The target is an epoxyqueuosine reductase from Chloroflexota, possibly a single domain of it: MKRAKRGGYLRNVAVALGNSGEPAAVRVLQGALESDPEPLVRGHSAWALGKLGTAESRRALDSALYKEKDPQVLAEIQSAFKIR

The starting binder is a nanobody of 126 residues: QVQLQESGGGLVAAGGSLRLSCAASGNTFRLIAMGWYRQAPGKERELVASISSSGVTIYADSVKGRFTISRDNAKNTVYLAMASLKPEDTAVYYCAALDPDGDAGSVYREAAYNYWGQGTQVTVSS

Co-folded model of the target and the binder:
Amino acid sequence: MKRAKRGGYLRNVAVALGNSGEPAAVRVLQGALESDPEPLVRGHSAWALGKLGTAESRRALDSALYKEKDPQVLAEIQSAFKIR
Amino acid sequence: QVQLQESGGGLVAAGGSLRLSCAASGNTFRLIAMGWYRQAPGKERELVASISSSGVTIYADSVKGRFTISRDNAKNTVYLAMASLKPEDTAVYYCAALDPDGDAGSVYREAAYNYWGQGTQVTVSS
Repeated sequence: MKRAKRGGYLRNVAVALGNSGEPAAVRVLQGALESDPEPLVRGHSAWALGKLGTAESRRALDSALYKEKDPQVLAEIQSAFKIR
Repeated sequence: QVQLQESGGGLVAAGGSLRLSCAASGNTFRLIAMGWYRQAPGKERELVASISSSGVTIYADSVKGRFTISRDNAKNTVYLAMASLKPEDTAVYYCAALDPDGDAGSVYREAAYNYWGQGTQVTVSS
């Protein structure tokens, strides 16, 4: 697929990590949520953290809410609080 | 439903200090953030400071170094310690809170906050 973008690939990784339940997944997703240059990756990382539902995941979402400026990612972060 | 009640406002001389309190009651367990906005006469309401449930803070540039926001999660209360007060800090100070049902948006924007207190007057005399 010629148009497979890094964002699409990493979104799929975020989904897999969110479904895994692994503690290490939170650290990877938090890093992506805080620093990844692509809004798609940050948004799905927020979704995945919401799926994991741990206290650490919520702290990561909390912090990102205060740093994020992209309206689509902010919507994803706020939606992630609703998952749990 | 969340209710917010401010206290601690009043008249203070320039250079003085005040501490505002905001107690939240009702369904507070879902609150993501609480903060303070202020509105001076003839001006738009502006952010002063905000704190997340995990303790992450932001401040307006005009108050950095002089104001400190903090929270007591056991009491569902947020405090604004105001020092080195200036006449331009004169305003009605409003407590605001955000839960997941609010508008998606930046915590710097007042539209993100879906609960508001009645406000408390702070007046700084020269």

The site is largely helical. The nanobody's CDR2 lies against target Arg59, Asp62, Ser63 and Tyr66, while CDR3 reaches target Leu65, Tyr66, Ala75, Gln78, Phe81 and Lys82. From CDR1, Ile32 meets target Leu65 and Phe81, and Ala33 meets target Tyr66. Numbering is sequential along each chain and follows no antibody scheme.

All structures and outcomes are computed, each effect coming from a comparison of predicted interfaces rather than from measurement. Every step makes swaps in the reference, the best binder so far, and they are carried forward only if the variant replaces it.

## Step 1: positions 30 and 52

Arg30 to Ile with Ser52 to Gly: a better binder by prediction, and the new reference. Ile30 in CDR1 only grazes target Arg58. In CDR2, Gly52 gives up serine's packing on target Tyr66 but keeps the backbone hydrogen bond. The backbones of Gly55 and Val56 now bond to target Asp62, although Ser53 loses its side-chain bond there and Ala33 and Pro100 lose some packing. Glycine may let the loop settle around the carboxylate, but neither swap is tested alone.

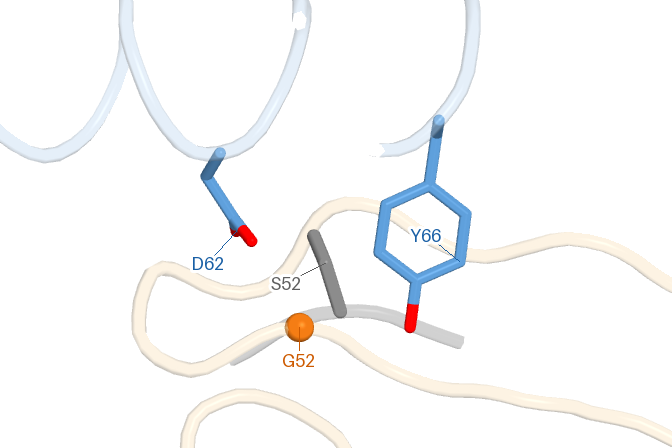
Ser52 to Gly beside target Asp62 and Tyr66, with the old side chain gray, the new residue orange and the target blue. Each close-up shows one of several predicted models, with close polar atoms joined by dashes; the description keeps to bonds found in a majority of the models.

## Step 2: positions 51, 54 and 102

When Ile51 to Thr, Ser54 to Tyr and Gly102 to Lys enter the reference, predicted binding declines sharply. No reliable complex emerges. The original residues make backbone hydrogen bonds to target Tyr66, Asp62 and Gln78 respectively, so the swaps could disturb several anchors at once.

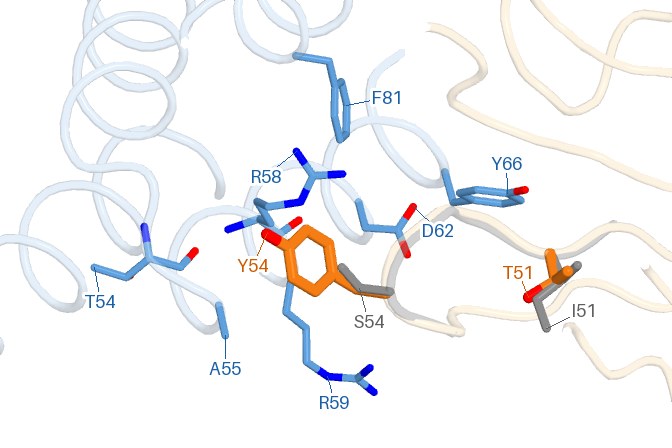
Ser54 to Tyr and Ile51 to Thr, laid onto the reference pose near target Arg59, Asp62 and Tyr66.

## Step 3: position 105

Against the target, Gly105 to Leu makes for a worse predicted binder. This CDR3 glycine hardly reaches the surface, whereas leucine packs against target Leu65, Gln78 and Phe81 and bonds to Gln78 through its backbone. However, Ile32 loses target Leu65, Ser50 its packing on target Tyr66, and Gly55 its bond to target Asp62. The leucine seems to win its place by unseating the other loops.

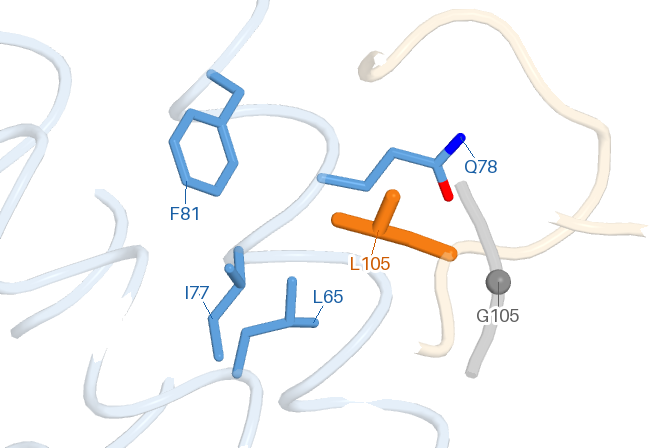
Gly105 to Leu near target Leu65, Gln78 and Phe81, with the old binder laid onto the new pose.

## Step 4: positions 54 and 100

What is modeled here is Ser54 to Asp with Pro100 to Val, and the pair appears to impair binding severely. The variant has no dependable placement. Ser54 lies against target Asp62, which might repel another carboxylate. Pro100, which contacts target Gln78 and Lys82, changes too, so the cause is unresolved.

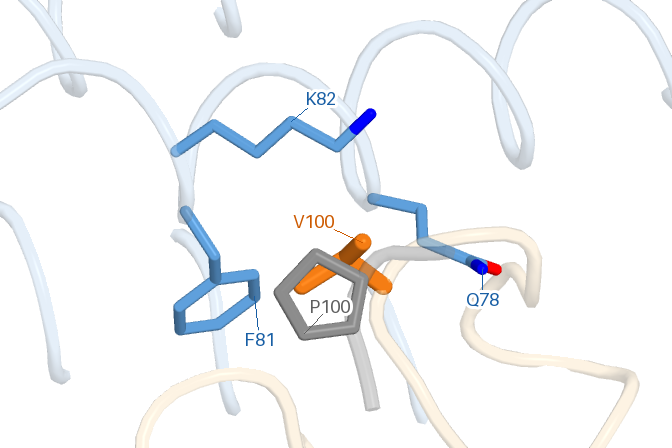
Pro100 to Val, laid onto the reference pose beside target Gln78, Phe81 and Lys82.

## Step 5: positions 58 and 106

Ile58 to Pro with Ser106 to Thr: a far worse predicted binder, with an uncertain pose. Binder Ile58 packs against target Tyr66, while Ser106 only skims target Leu74. Proline lacks a backbone amide hydrogen and could distort the strand leaving CDR2, though its effect is not isolated.

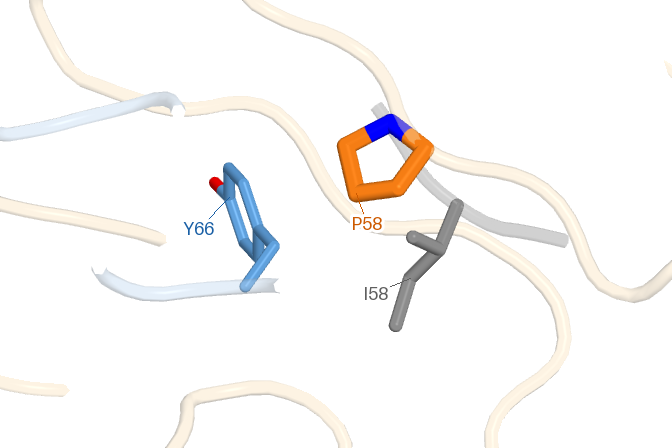
Ile58 to Pro beside target Tyr66.

## Step 6: position 54

When Ser54 to Leu is introduced alone, predicted binding falls steeply. Serine rests against target Arg59 and Asp62, bonding to the latter through its backbone. The leucine variant cannot be placed with confidence, which suggests that this version of the loop accommodates the larger side chain poorly.

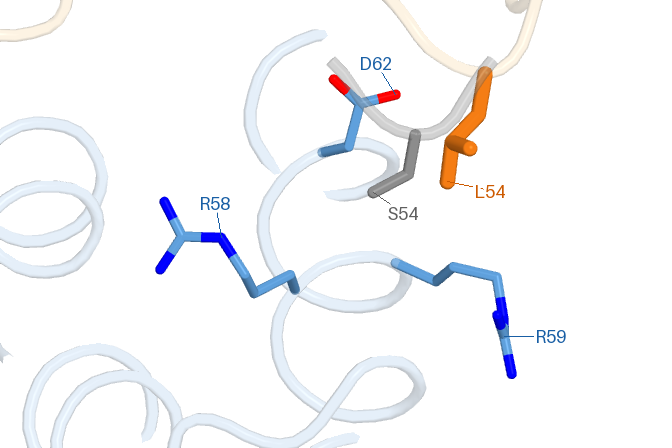
Ser54 to Leu beside target Arg58, Arg59 and Asp62.

## Step 7: positions 30, 56 and 98

Together, Ile30 to Leu, Val56 to Ile and Leu98 to Ile make for a much weaker predicted binder. Positions 30 and 98 hardly engage the target before or after. Ile56 still packs on target Ser63 and Tyr66 but loses target Asp62, as do the backbones of Ser53 and Gly55. Extra bulk at 56 may push the loop off the aspartate.

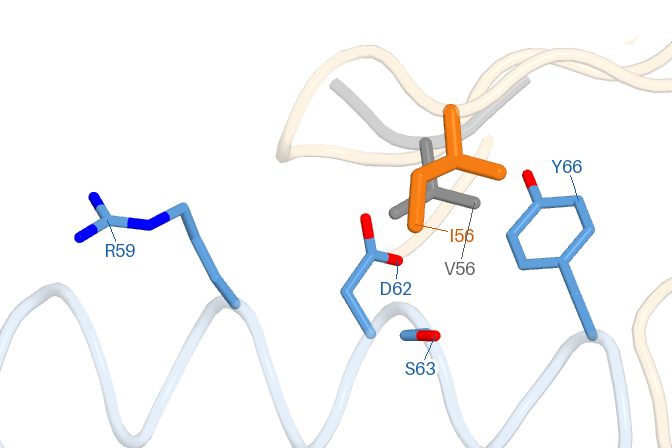
Val56 to Ile among target Asp62, Ser63 and Tyr66.

## Step 8: position 56

Val56 to Ser is modeled next, and it appears to enhance binding, making this variant the reference. Serine gives up valine's packing on target Ser63 but keeps the backbone bond to target Asp62 and the packing on Asp62 and Tyr66. Its hydroxyl adds a hydrogen bond to Asp62. A small donor plausibly suits a carboxylate better than a hydrocarbon does.

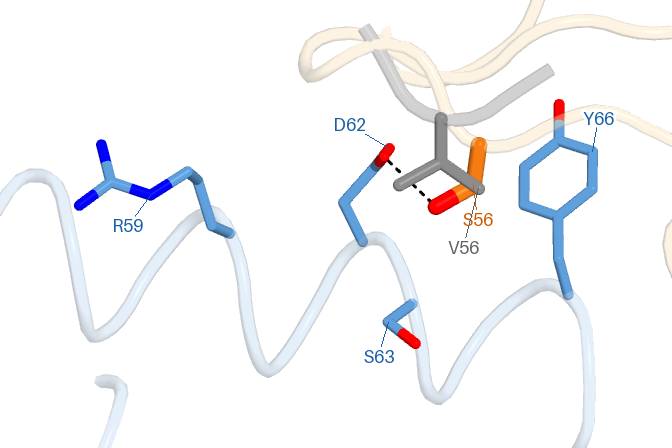
Val56 to Ser among target Asp62, Ser63 and Tyr66.

## Step 9: positions 33 and 105

Ala33 to Gly with Gly105 to Tyr: a far poorer binder by prediction. Position 33 stays at the fringe of target Tyr66, while Tyr105 packs on target Leu74, Ala75 and Gln78. In CDR2, Ser54 gains a bond to target Asp62, but Gly55 and Ser56 lose theirs, and Ser56 bonds to target Ser63. As in step 3, new CDR3 packing accompanies a possibly costly rearrangement of CDR2.

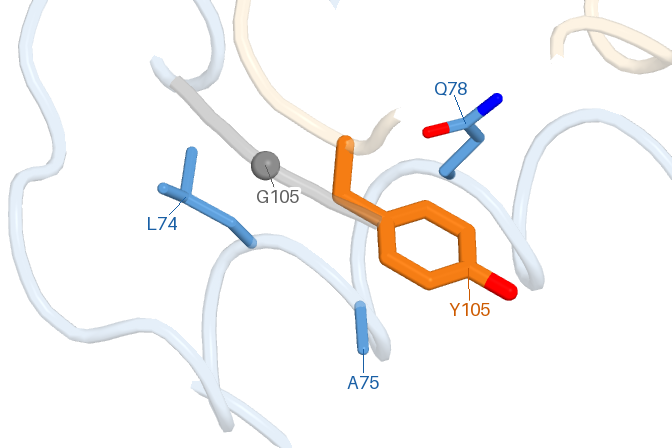
Gly105 to Tyr beside target Leu74, Ala75 and Gln78.

## Step 10: positions 99 and 102

When Asp99 to Leu and Gly102 to Glu are introduced, predicted binding drops markedly. Position 99 remains marginal, but Glu102 lacks glycine's backbone bond to target Gln78. Pro100 also loses its bond to that residue, and Asp101 its salt bridge with target Lys82. Either swap may reshape this stretch of CDR3.

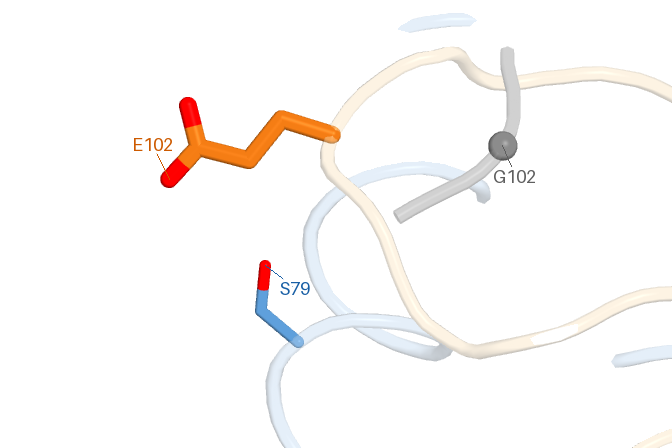
Gly102 to Glu near target Ser79, with the old binder laid onto the new pose.

## Step 11: position 54

In the reference that carries Ser56, Ser54 to Leu makes for essentially unchanged predicted binding and is not retained. Leucine preserves serine's contacts and adds packing on target Arg58. The only difference from step 6 is Ser56, whose extra hold on target Asp62 may steady the loop enough to tolerate leucine.

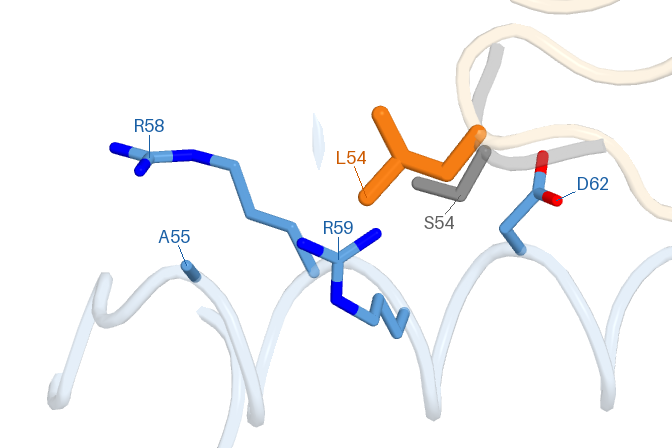
Ser54 to Leu beside target Arg58, Arg59 and Asp62.

## Step 12: positions 51, 52 and 104

The model here combines Ile51 to Leu, Gly52 to Ile and Ala104 to Leu, and binding appears badly impaired. No credible pose results. Gly52 lies against target Tyr66 and Ala104 against target Ala75, so larger side chains could crowd either spot.

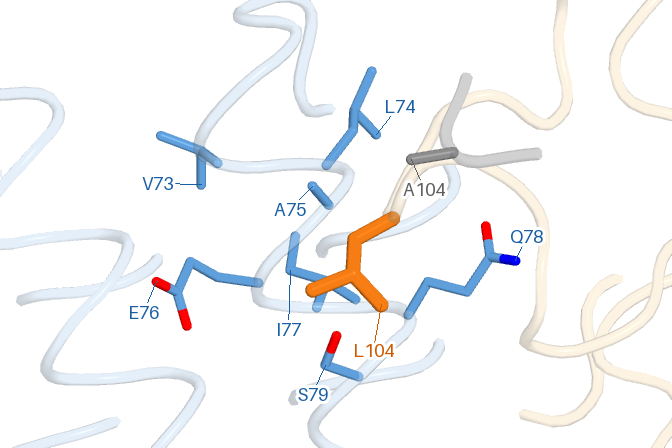
Ala104 to Leu, laid onto the reference pose near target Leu74, Ala75 and Gln78.

## Step 13: positions 50, 57 and 101

Ser50 to Trp, Thr57 to Ile and Asp101 to Asn: a much worse predicted binder, without a settled pose. Thr57 is peripheral, but tryptophan replaces a small hydroxyl bonded to target Tyr66, and asparagine removes the charge paired with target Lys82. Crowding at the tyrosine is one plausible cause.

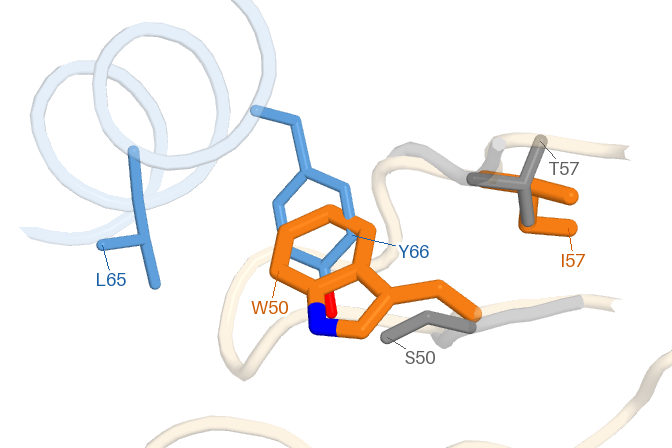
Ser50 to Trp and Thr57 to Ile, laid onto the reference pose near target Leu65 and Tyr66.

## Step 14: positions 51, 53 and 108

When Ile51 to Phe, Ser53 to Asn and Tyr108 to Gln are introduced, predicted binding declines greatly. Phe51 and Asn53 keep the backbone bonds to target Tyr66 and Asp62 respectively, and position 108 loses only a faint touch on Tyr66. The contacts do not explain so large a loss.

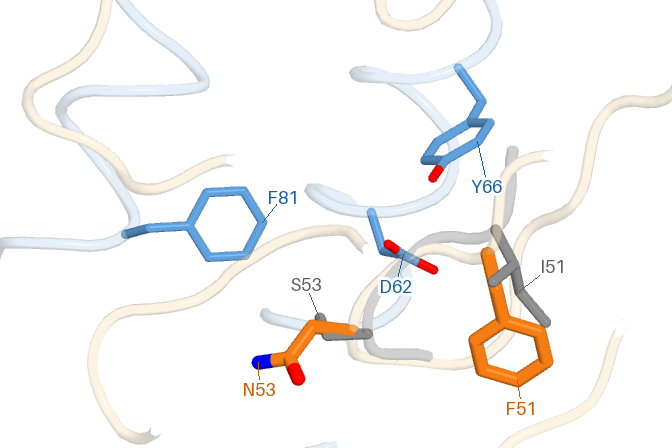
Ser53 to Asn and Ile51 to Phe near target Asp62, Tyr66 and Phe81.

## Step 15: positions 53, 100 and 105

Against the target, Ser53 to Leu, Pro100 to Val and Gly105 to Tyr make for a better predicted binder, which becomes the reference. Leu53 and Val100 keep their backbone bonds to target Asp62 and Gln78 respectively, and both now pack on target Phe81. Ala33 regains target Tyr66, and Ala104 reaches target Leu74. Unlike in step 9, Tyr105 stays at the margin. Covering the phenyl ring with aliphatic side chains is a likely benefit, although no swap can be credited individually.

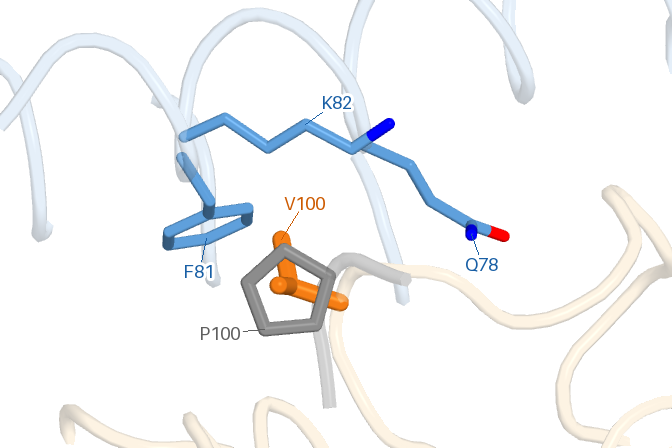
Pro100 to Val beside target Gln78, Phe81 and Lys82.

## Step 16: positions 57, 105 and 108

What is modeled in this case is Thr57 to Pro, Tyr105 to Gly and Tyr108 to Trp, and binding appears to suffer heavily. The pose becomes unreliable. The original residues only brush the target, so the cause may be indirect, such as proline straining CDR2.

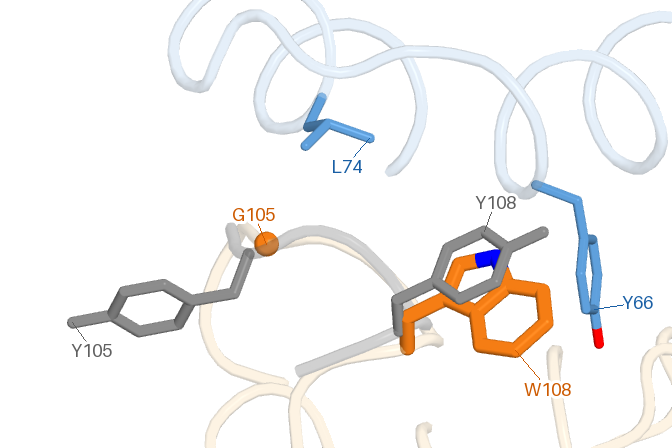
Tyr105 to Gly and Tyr108 to Trp near target Tyr66 and Leu74.

## Step 17: positions 54, 101 and 104

Ser54 to Leu, Asp101 to Gly and Ala104 to Pro: little change in predicted binding, and the reference stands. Leu54 again adds packing on target Arg58, and Pro104 packs on target Leu74 and Ala75 as alanine does. Gly101 forfeits the salt bridge with target Lys82, which is therefore either dispensable or offset by the other swaps.

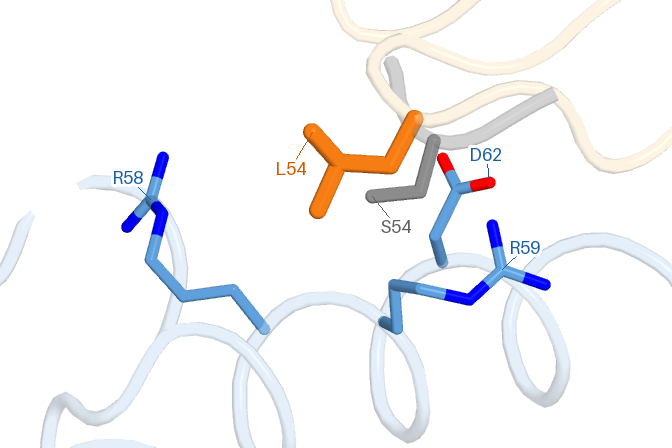
Ser54 to Leu beside target Arg58, Arg59 and Asp62.

## Step 18: positions 52, 105 and 107

When Gly52 to Arg, Tyr105 to Trp and Val107 to Tyr are introduced, predicted binding deteriorates sharply. No trustworthy complex is obtained. Every swap adds bulk, and Gly52 and Val107 both adjoin target Tyr66, where room is probably scarce.

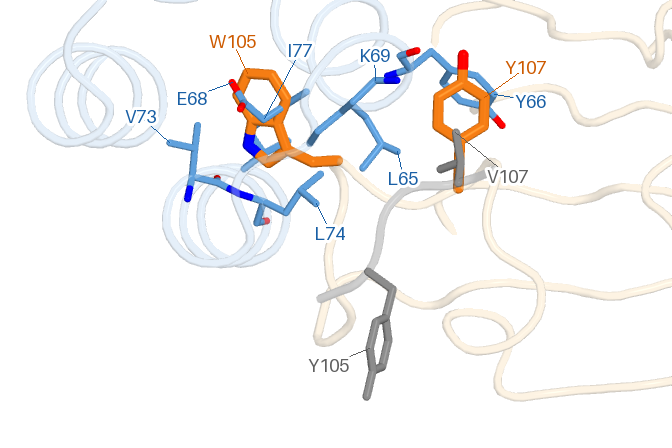
Tyr105 to Trp and Val107 to Tyr, laid onto the reference pose near target Leu65, Tyr66 and Leu74.

## The resulting design

The best design overall comes from step 15: QVQLQESGGGLVAAGGSLRLSCAASGNTFILIAMGWYRQAPGKERELVASIGLSGSTIYADSVKGRFTISRDNAKNTVYLAMASLKPEDTAVYYCAALDVDGDAYSVYREAAYNYWGQGTQVTVSS

It carries Ile30, Gly52, Leu53, Ser56, Val100 and Tyr105. Its interface is modeled with confidence, and it is predicted to bind far better than the starting nanobody.

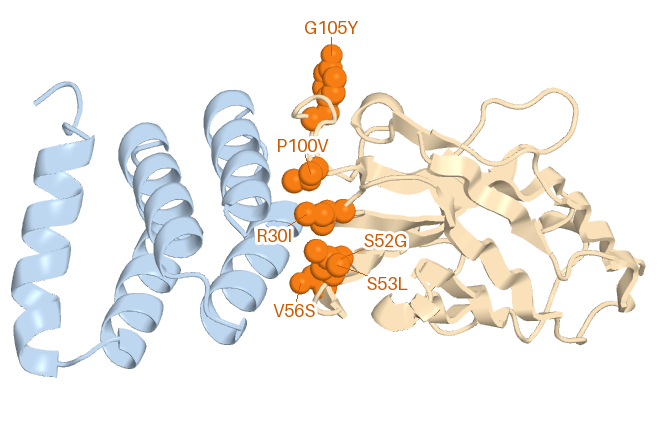
The final complex, with the target pale blue, the binder pale orange and side chains that differ from the start as orange spheres.

The predictions favor a compact CDR2 whose backbone, from 53 to 56, bonds to target Asp62, with glycine at 52 and a small hydroxyl donor at 56. Serine is the safest choice at 54, where leucine is at best neutral. Target Tyr66 is best enclosed by small or aliphatic side chains, namely binder Ala33, Ser50, Ile58 and Val107, with backbone bonds from 51 and 52.

Around target Phe81, the predictions favor aliphatic residues at binder positions 32, 53 and 100. They also favor preserving the backbone bonds from Val100 and Gly102 to target Gln78, and a compact residue at 104 against target Leu74 and Ala75. The salt bridge from Asp101 appears less essential.

Variants with bulk at 50, 52 or 107, or proline at 57 or 58, fare poorly in the models, although always in combination with other swaps. Above all, the predictions disfavor added packing, as from leucine at 105, that comes at the expense of the CDR2 hold on target Asp62 and Tyr66.